Interviewer: An arginine stands out at this site, its long, charged side chain on a strand near a patch of leucines. It belongs to our target, the large ribosomal subunit protein eL33 from TACK group archaea.

The target sequence is: MIRAPGLIISFRRGPRYQYNRQVLIKILDENIPRRSLVGARVEYVDKHGNRYVGRIVRVHGKGWNNVYRAIFYHGLPGQAINSRVVVIKK

The starting nanobody is: EVQLVESGGGVVQPGGSLRLSCVASRIDVRSTVMAWYRQTPGNQRDWLATIRRDGVIDYADSVKGRFTVSRDNAKNTVYLQMNSLRPEDTALYYCRDLIKDYWGQGTLVTVSS

This is the structural model for those sequences.
Amino acid sequence: MIRAPGLIISFRRGPRYQYNRQVLIKILDENIPRRSLVGARVEYVDKHGNRYVGRIVRVHGKGWNNVYRAIFYHGLPGQAINSRVVVIKK
Amino acid sequence: EVQLVESGGGVVQPGGSLRLSCVASRIDVRSTVMAWYRQTPGNQRDWLATIRRDGVIDYADSVKGRFTVSRDNAKNTVYLQMNSLRPEDTALYYCRDLIKDYWGQGTLVTVSS
């Protein structure tokens, strides 16, 4: 079971209704093998204690910068940019 | 190009304290996410803490309560105050610009009797 700290570094814009559900996440733990977190659960907790859940869906680029694309099940608040997340893979 | 220079490392006894500095050049520390890492021999770098643009700070569980990050915007400097140091804290300490992915050269902290 892996619990890794990550950082939301950007929102990805979609052409439709949800601008704030797809994000890029940089993994802060340099000891986790690159490219290994596809399928992992992502959790963000805002300053009010609200919990948001998503999944890592793919490696971003070639994965050398430890960045992944993730999709949250619900839209994130704008202040989530540059916020810490926890990435969990069993 | 961004330059990050760490300083303040040294030798200290267990239970002691040190304050590390990271002076940034050619980037404003307020415009990015700055982080502290450390590296022991034979291992990769471990994340310790981040400070976001808005000043919110996050810590790794291993250092929470003992280490404190602060930022002096006028000096373009990020600090790591390390208290209650243990031999396990012996490492080379780095600051990092997480957005541009740039590292400093590191400053050595040795905790030993």

How does the nanobody sit?

Designer: All the structures and outcomes here come from prediction, and none from experiment. Numbering runs sequentially along each chain, without an antibody scheme. The binder's CDR2 lies against target Asn82, Ser83 and that arginine, Arg84. Its CDR3 covers target Leu7 and Leu28 and forms salt bridges with Lys26 and Glu30, while framework residues reach Pro5, Leu28 and Asn31.

Interviewer: What does Arg96Lys + Ile99Arg + Asp101Ser do in CDR3?

Designer: Predicted binding is greatly reduced. Originally, Arg96 pairs with target Glu30, Asp101 pairs with target Lys26, and Ile99 only grazes the surface. Serine cannot keep a salt bridge, but the mutant has no reliable pose, and no single swap can be blamed.

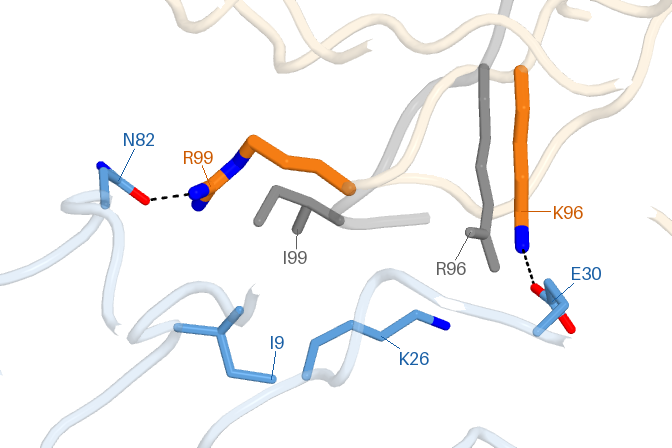
Arg96Lys and Ile99Arg near target Ile9, Lys26, Glu30 and Asn82, with old side chains gray, new ones orange and target residues blue. Only one of the repeated predictions is pictured each time, with dashes for its possible hydrogen bonds; the discussion ignores those that don't recur across predictions.

Interviewer: And Tyr59Gln + Arg96Ser + Leu98Tyr?

Designer: That is predicted to be very damaging, and the binder's placement becomes uncertain. Serine gives up the charge facing target Glu30, and tyrosine adds bulk where Leu98 meets target Leu7 and Leu28. Tyr59, in CDR2, bonds to target Arg84 through its backbone, which glutamine could in principle also do.

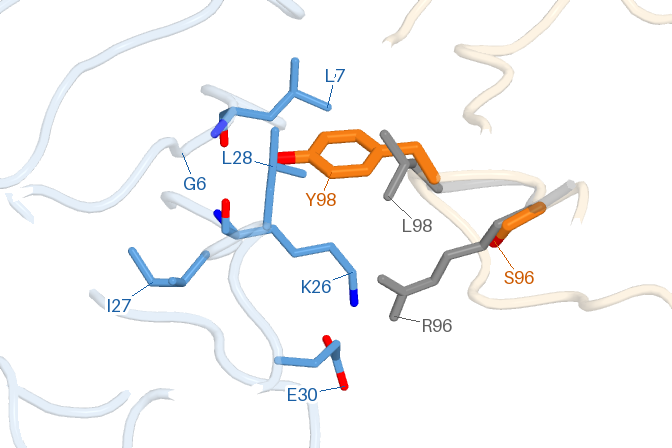
Leu98Tyr and Arg96Ser laid onto the earlier pose, near target Leu7, Lys26, Leu28 and Glu30.

Interviewer: How about Arg52Asn + Arg53Glu + Arg96Lys?

Designer: Predicted binding is reduced. Lys96 keeps the bridge to target Glu30. In CDR2, Asn52 and Glu53 both hydrogen-bond to target Asn82, but Arg52's bond to target Ser83 is gone. The new bonds may not compensate, though the swaps' effects cannot be separated.

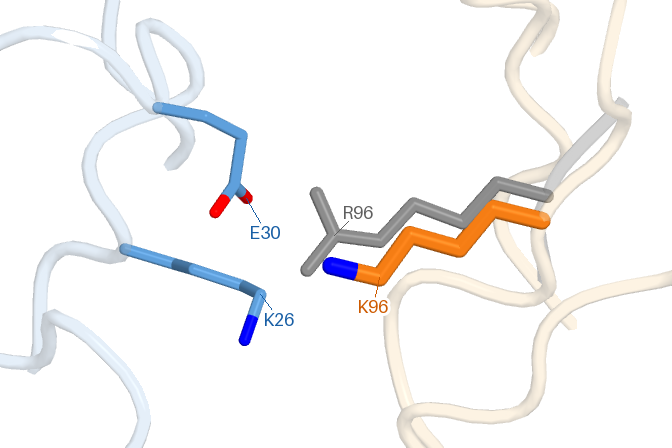
Arg96Lys beside target Lys26 and Glu30.

Interviewer: What about Leu98Trp alone?

Designer: It is predicted to be severely damaging, with no dependable pose. Leucine nestles against target Leu7 and Leu28, and I infer that the broad indole ring is too large for that space.

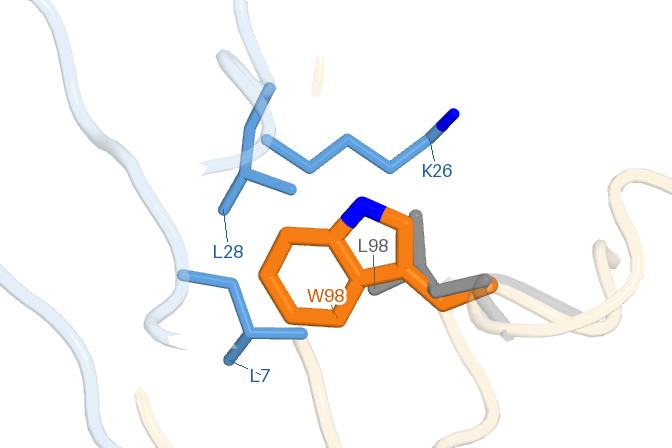
Leu98Trp laid onto the earlier pose, near target Leu7, Lys26 and Leu28.

Interviewer: And next door, Ile99Met?

Designer: Predicted binding is essentially unchanged. Isoleucine brushes target Ile9 and Asn82, while flexible methionine settles against Ile9 without evident benefit. The starting design remains the current lead.

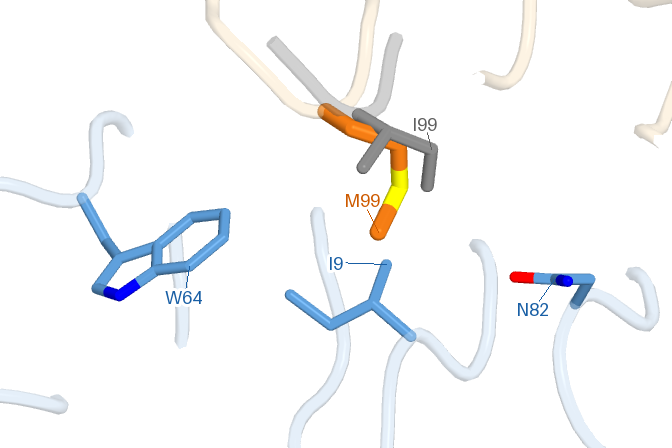
Ile99Met near target Ile9, Trp64 and Asn82.

Interviewer: In CDR2, what does Asp58Ser do?

Designer: Predicted binding is sharply reduced, and the pose is no longer trustworthy. Asp58 rests against target Arg84, so removing a negative charge beside that positive side chain is a plausible cause.

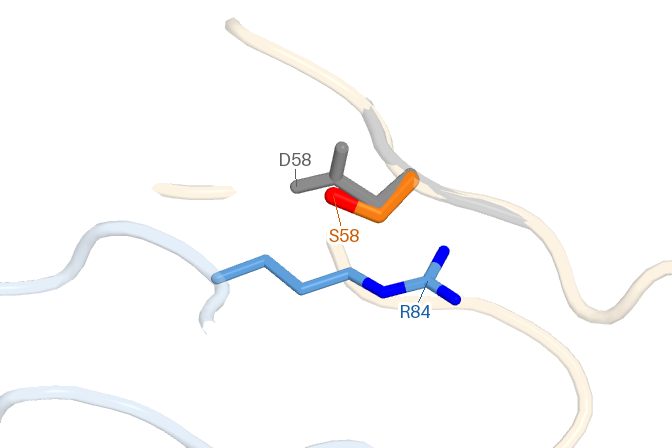
Asp58Ser laid onto the earlier pose, beside target Arg84.

Interviewer: What happens with Leu98Ile?

Designer: Predicted binding is improved, and this mutant becomes the current lead. Isoleucine keeps target Leu28 and trades Leu7 for Lys26, while the binder's Ile99 now rests against target Ile9. Moving the branch nearer the backbone may seat the loop better without adding bulk.

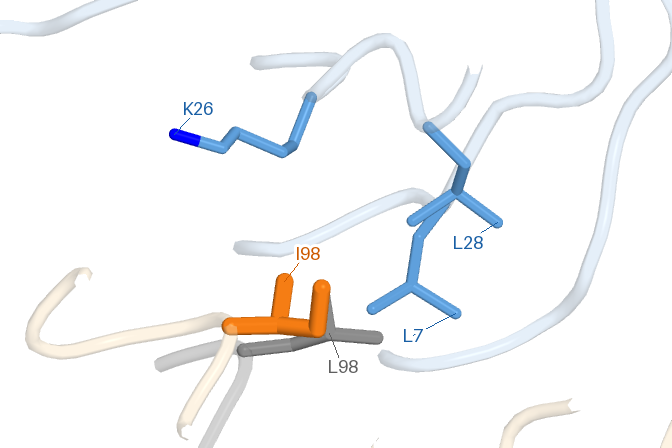
Leu98Ile among target Leu7, Lys26 and Leu28.

Interviewer: And Arg52Tyr on top of that?

Designer: It is predicted to be highly advantageous, so the current lead now carries Leu98Ile + Arg52Tyr. Arginine's hydrogen bonds to target Asn82 and Ser83 give way to a ring lying against Leu7 and Arg84. The binder's Asp58 gains a salt bridge to target Arg84, and its Arg53 bonds to the backbone of target Ile81, although some framework contacts and Ile98's touch on Lys26 are lost. The ring probably suits these greasy side-chain surfaces, and removing a positive charge near Arg84 may help too.

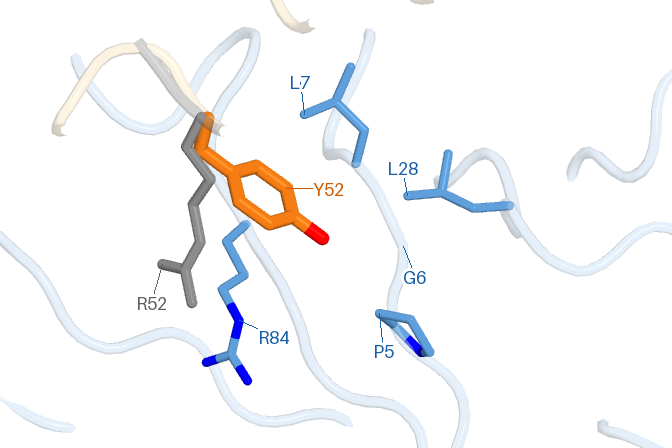
Arg52Tyr, with the old binder laid onto the new pose, near target Pro5, Gly6, Leu7, Leu28 and Arg84.

Interviewer: How does Arg53Thr fare?

Designer: Predicted binding is reduced. Arginine reaches the backbone of target Ile81 and leans on Asn82. Threonine makes no lasting contact, presumably because it is too short.

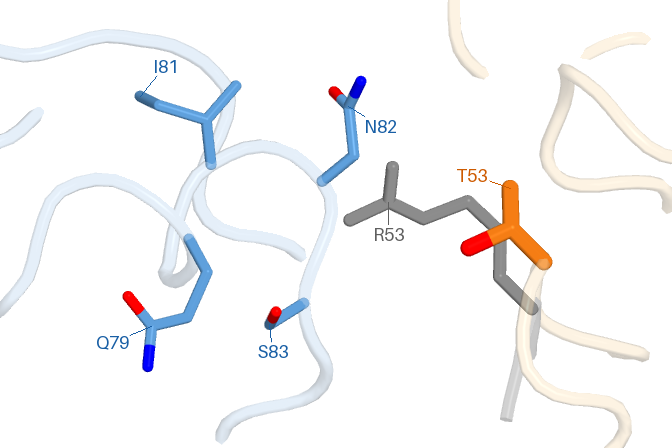
Arg53Thr near target Gln79, Ile81, Asn82 and Ser83.

Interviewer: And Thr50Met, also in CDR2?

Designer: That swap is predicted to be damaging. Methionine keeps threonine's contact with target Leu28 and adds Pro5, and the binder's Tyr52 gains a bond to the backbone of target Gly6. However, Asp101 loses its bridge to target Lys26, so the larger side chain may be shifting the binder.

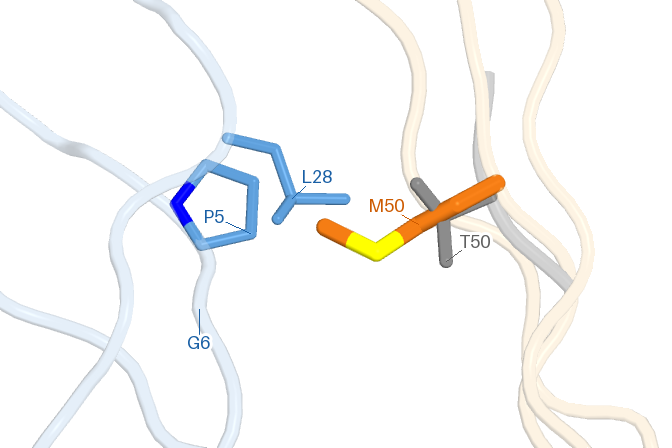
Thr50Met near target Pro5, Gly6 and Leu28.

Interviewer: What of Ile99Thr?

Designer: Here predicted binding is reduced. In the current lead, Ile99 sits against target Asn82, whereas threonine only skims Asn82 and Leu7. The smaller, more polar side chain seems to cover that surface less well.

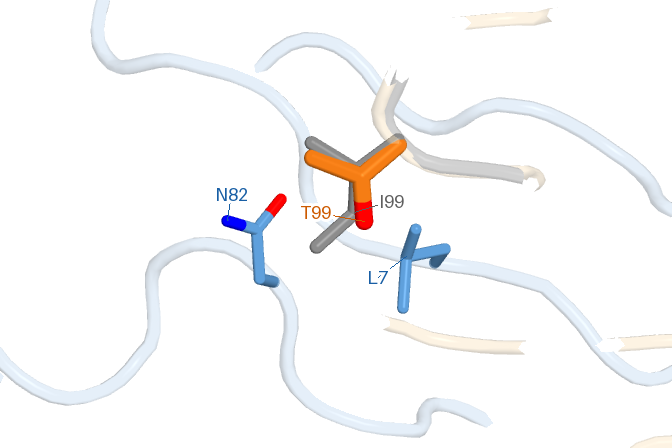
Ile99Thr near target Leu7 and Asn82.

Interviewer: And Asp58Val?

Designer: It is predicted to be damaging. Valine keeps the contact with target Pro5 but cannot form the salt bridge to Arg84. The binder's Val56 meets Arg84 instead, apparently a poor substitute. As with serine, losing the acid seems to matter.

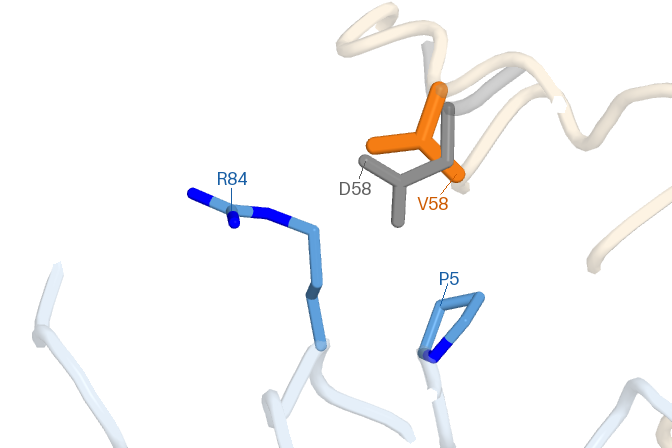
Asp58Val near target Pro5 and Arg84.

Interviewer: What does Ile99Tyr do?

Designer: Predicted binding is greatly reduced. Tyrosine still lies against target Asn82, but the binder's Arg53 loses its bond to target Ile81, Asp58 its packing against target Arg84, and Trp47 its contact with target Asp29. A rigid ring here may push the rest of the interface out of place.

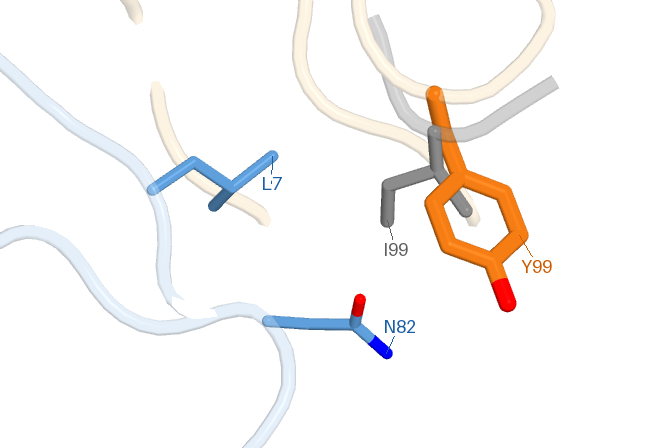
Ile99Tyr near target Leu7 and Asn82.

Interviewer: And Ile99Val?

Designer: It is predicted to be tolerated, with no real change, and the current lead keeps isoleucine. Valine preserves the contact with target Asn82. Since it is about threonine's size, threonine's problem is probably polarity.

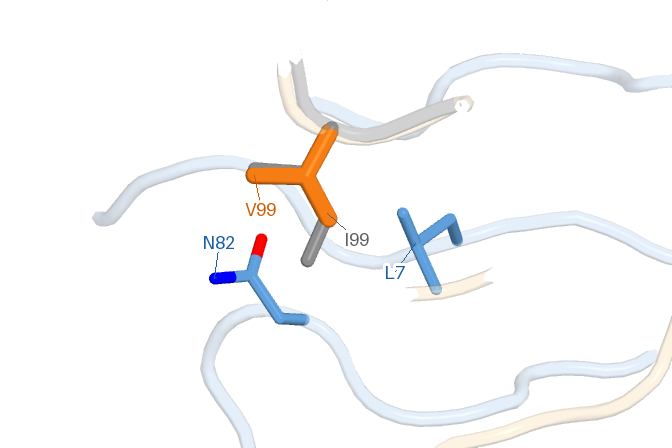
Ile99Val near target Leu7 and Asn82.

Interviewer: How about Ile57Pro + Ile98Gly + Ile99Arg?

Designer: Predicted binding is improved, and all three swaps join Tyr52 in the current lead. Arg99 lies along target Ile9 and hydrogen-bonds to its backbone and to Asn82. Gly98 gives up most of the packing on target Leu7 and Leu28, and position 57, in CDR2, has no stable contact before or after. The binder's Tyr52 also bonds to the backbone of target Gly6. Glycine may free the loop to position the arginine, but no swap earns the credit alone, and Ile99Arg also appears in the first mutant, which fares much worse.

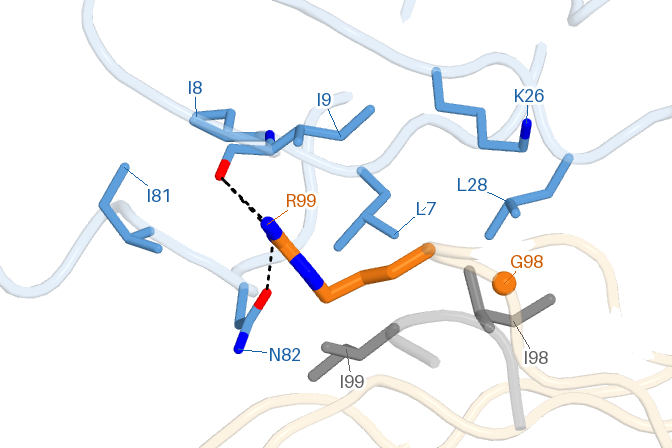
Ile99Arg and Ile98Gly near target Leu7, Ile9, Lys26, Leu28 and Asn82.

Interviewer: What does Thr50Ile do in that setting?

Designer: It is predicted to be strongly damaging. Like methionine, isoleucine adds target Pro5 to the Leu28 contact. The binder's Gly98 gains a backbone bond to target Lys26, but Val33 leaves target Asn82, and Arg53 loses its packing on Gln79 and its backbone bond with Asn82. Again, extra bulk here appears to cost contacts elsewhere.

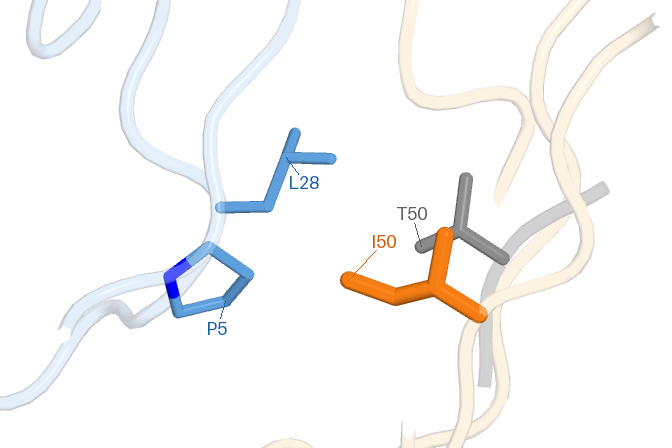
Thr50Ile near target Pro5 and Leu28.

Interviewer: And Tyr52Glu + Asp58Glu + Arg99Met?

Designer: Predicted binding is drastically reduced, and no convincing pose emerges. The mutant removes the ring from target Leu7 and Arg84, lengthens the acid paired with Arg84, and forfeits Arg99's hydrogen bonds to target Ile9 and Asn82. Any of these could contribute.

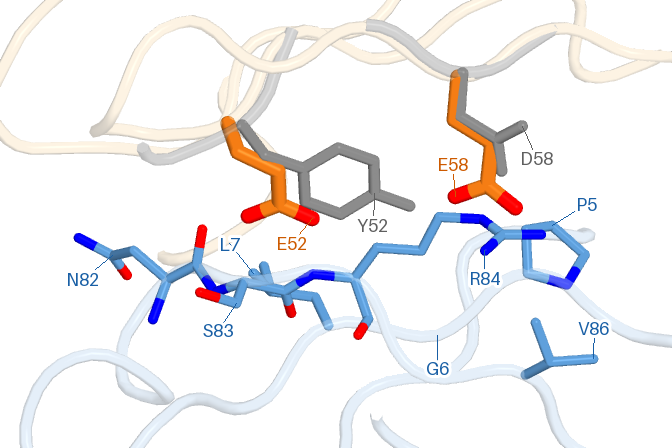
Tyr52Glu and Asp58Glu laid onto the earlier pose, near target Gly6, Leu7, Ser83 and Arg84.

Interviewer: Which design comes out best overall?

Designer: The one carrying Arg52Tyr + Ile57Pro + Leu98Gly + Ile99Arg relative to the start. Its predicted binding is greatly improved, and its interface is modelled with confidence.

Its sequence is: EVQLVESGGGVVQPGGSLRLSCVASRIDVRSTVMAWYRQTPGNQRDWLATIYRDGVPDYADSVKGRFTVSRDNAKNTVYLQMNSLRPEDTALYYCRDGRKDYWGQGTLVTVSS

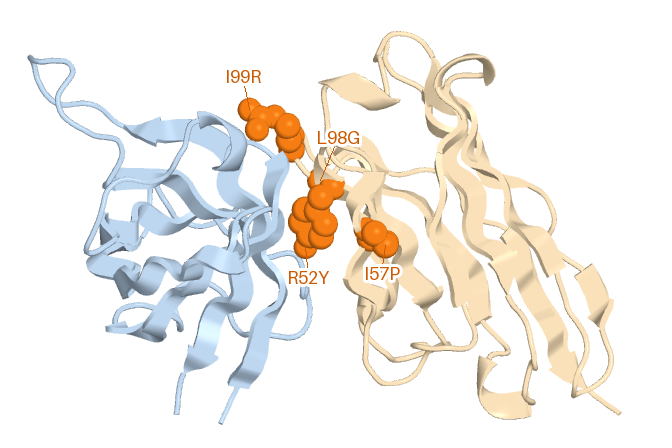
The whole final complex, with the target pale blue, the binder pale orange and side chains that differ from the start as orange spheres.

Interviewer: So what does this target want from a binder?

Designer: The predictions favor tyrosine at binder position 52, lying across target Leu7 and Arg84, with aspartate at 58 to pair with Arg84. They favor a long arginine at 53 to reach the target backbone at Gln79 and Ile81. In CDR3, they favor glycine at 98 with arginine at 99, which bonds to target Ile9 and Asn82, though that pairing is seen only alongside Pro57. The binder's Arg96 and Asp101 keep their salt bridges to target Glu30 and Lys26, but neither is tested alone.

The predictions argue against a large aromatic at 98, tyrosine or threonine at 99, losing the acid at 58, and enlarging Thr50 to methionine or isoleucine. An added contact on this surface appears worthwhile only if it does not cost better ones elsewhere.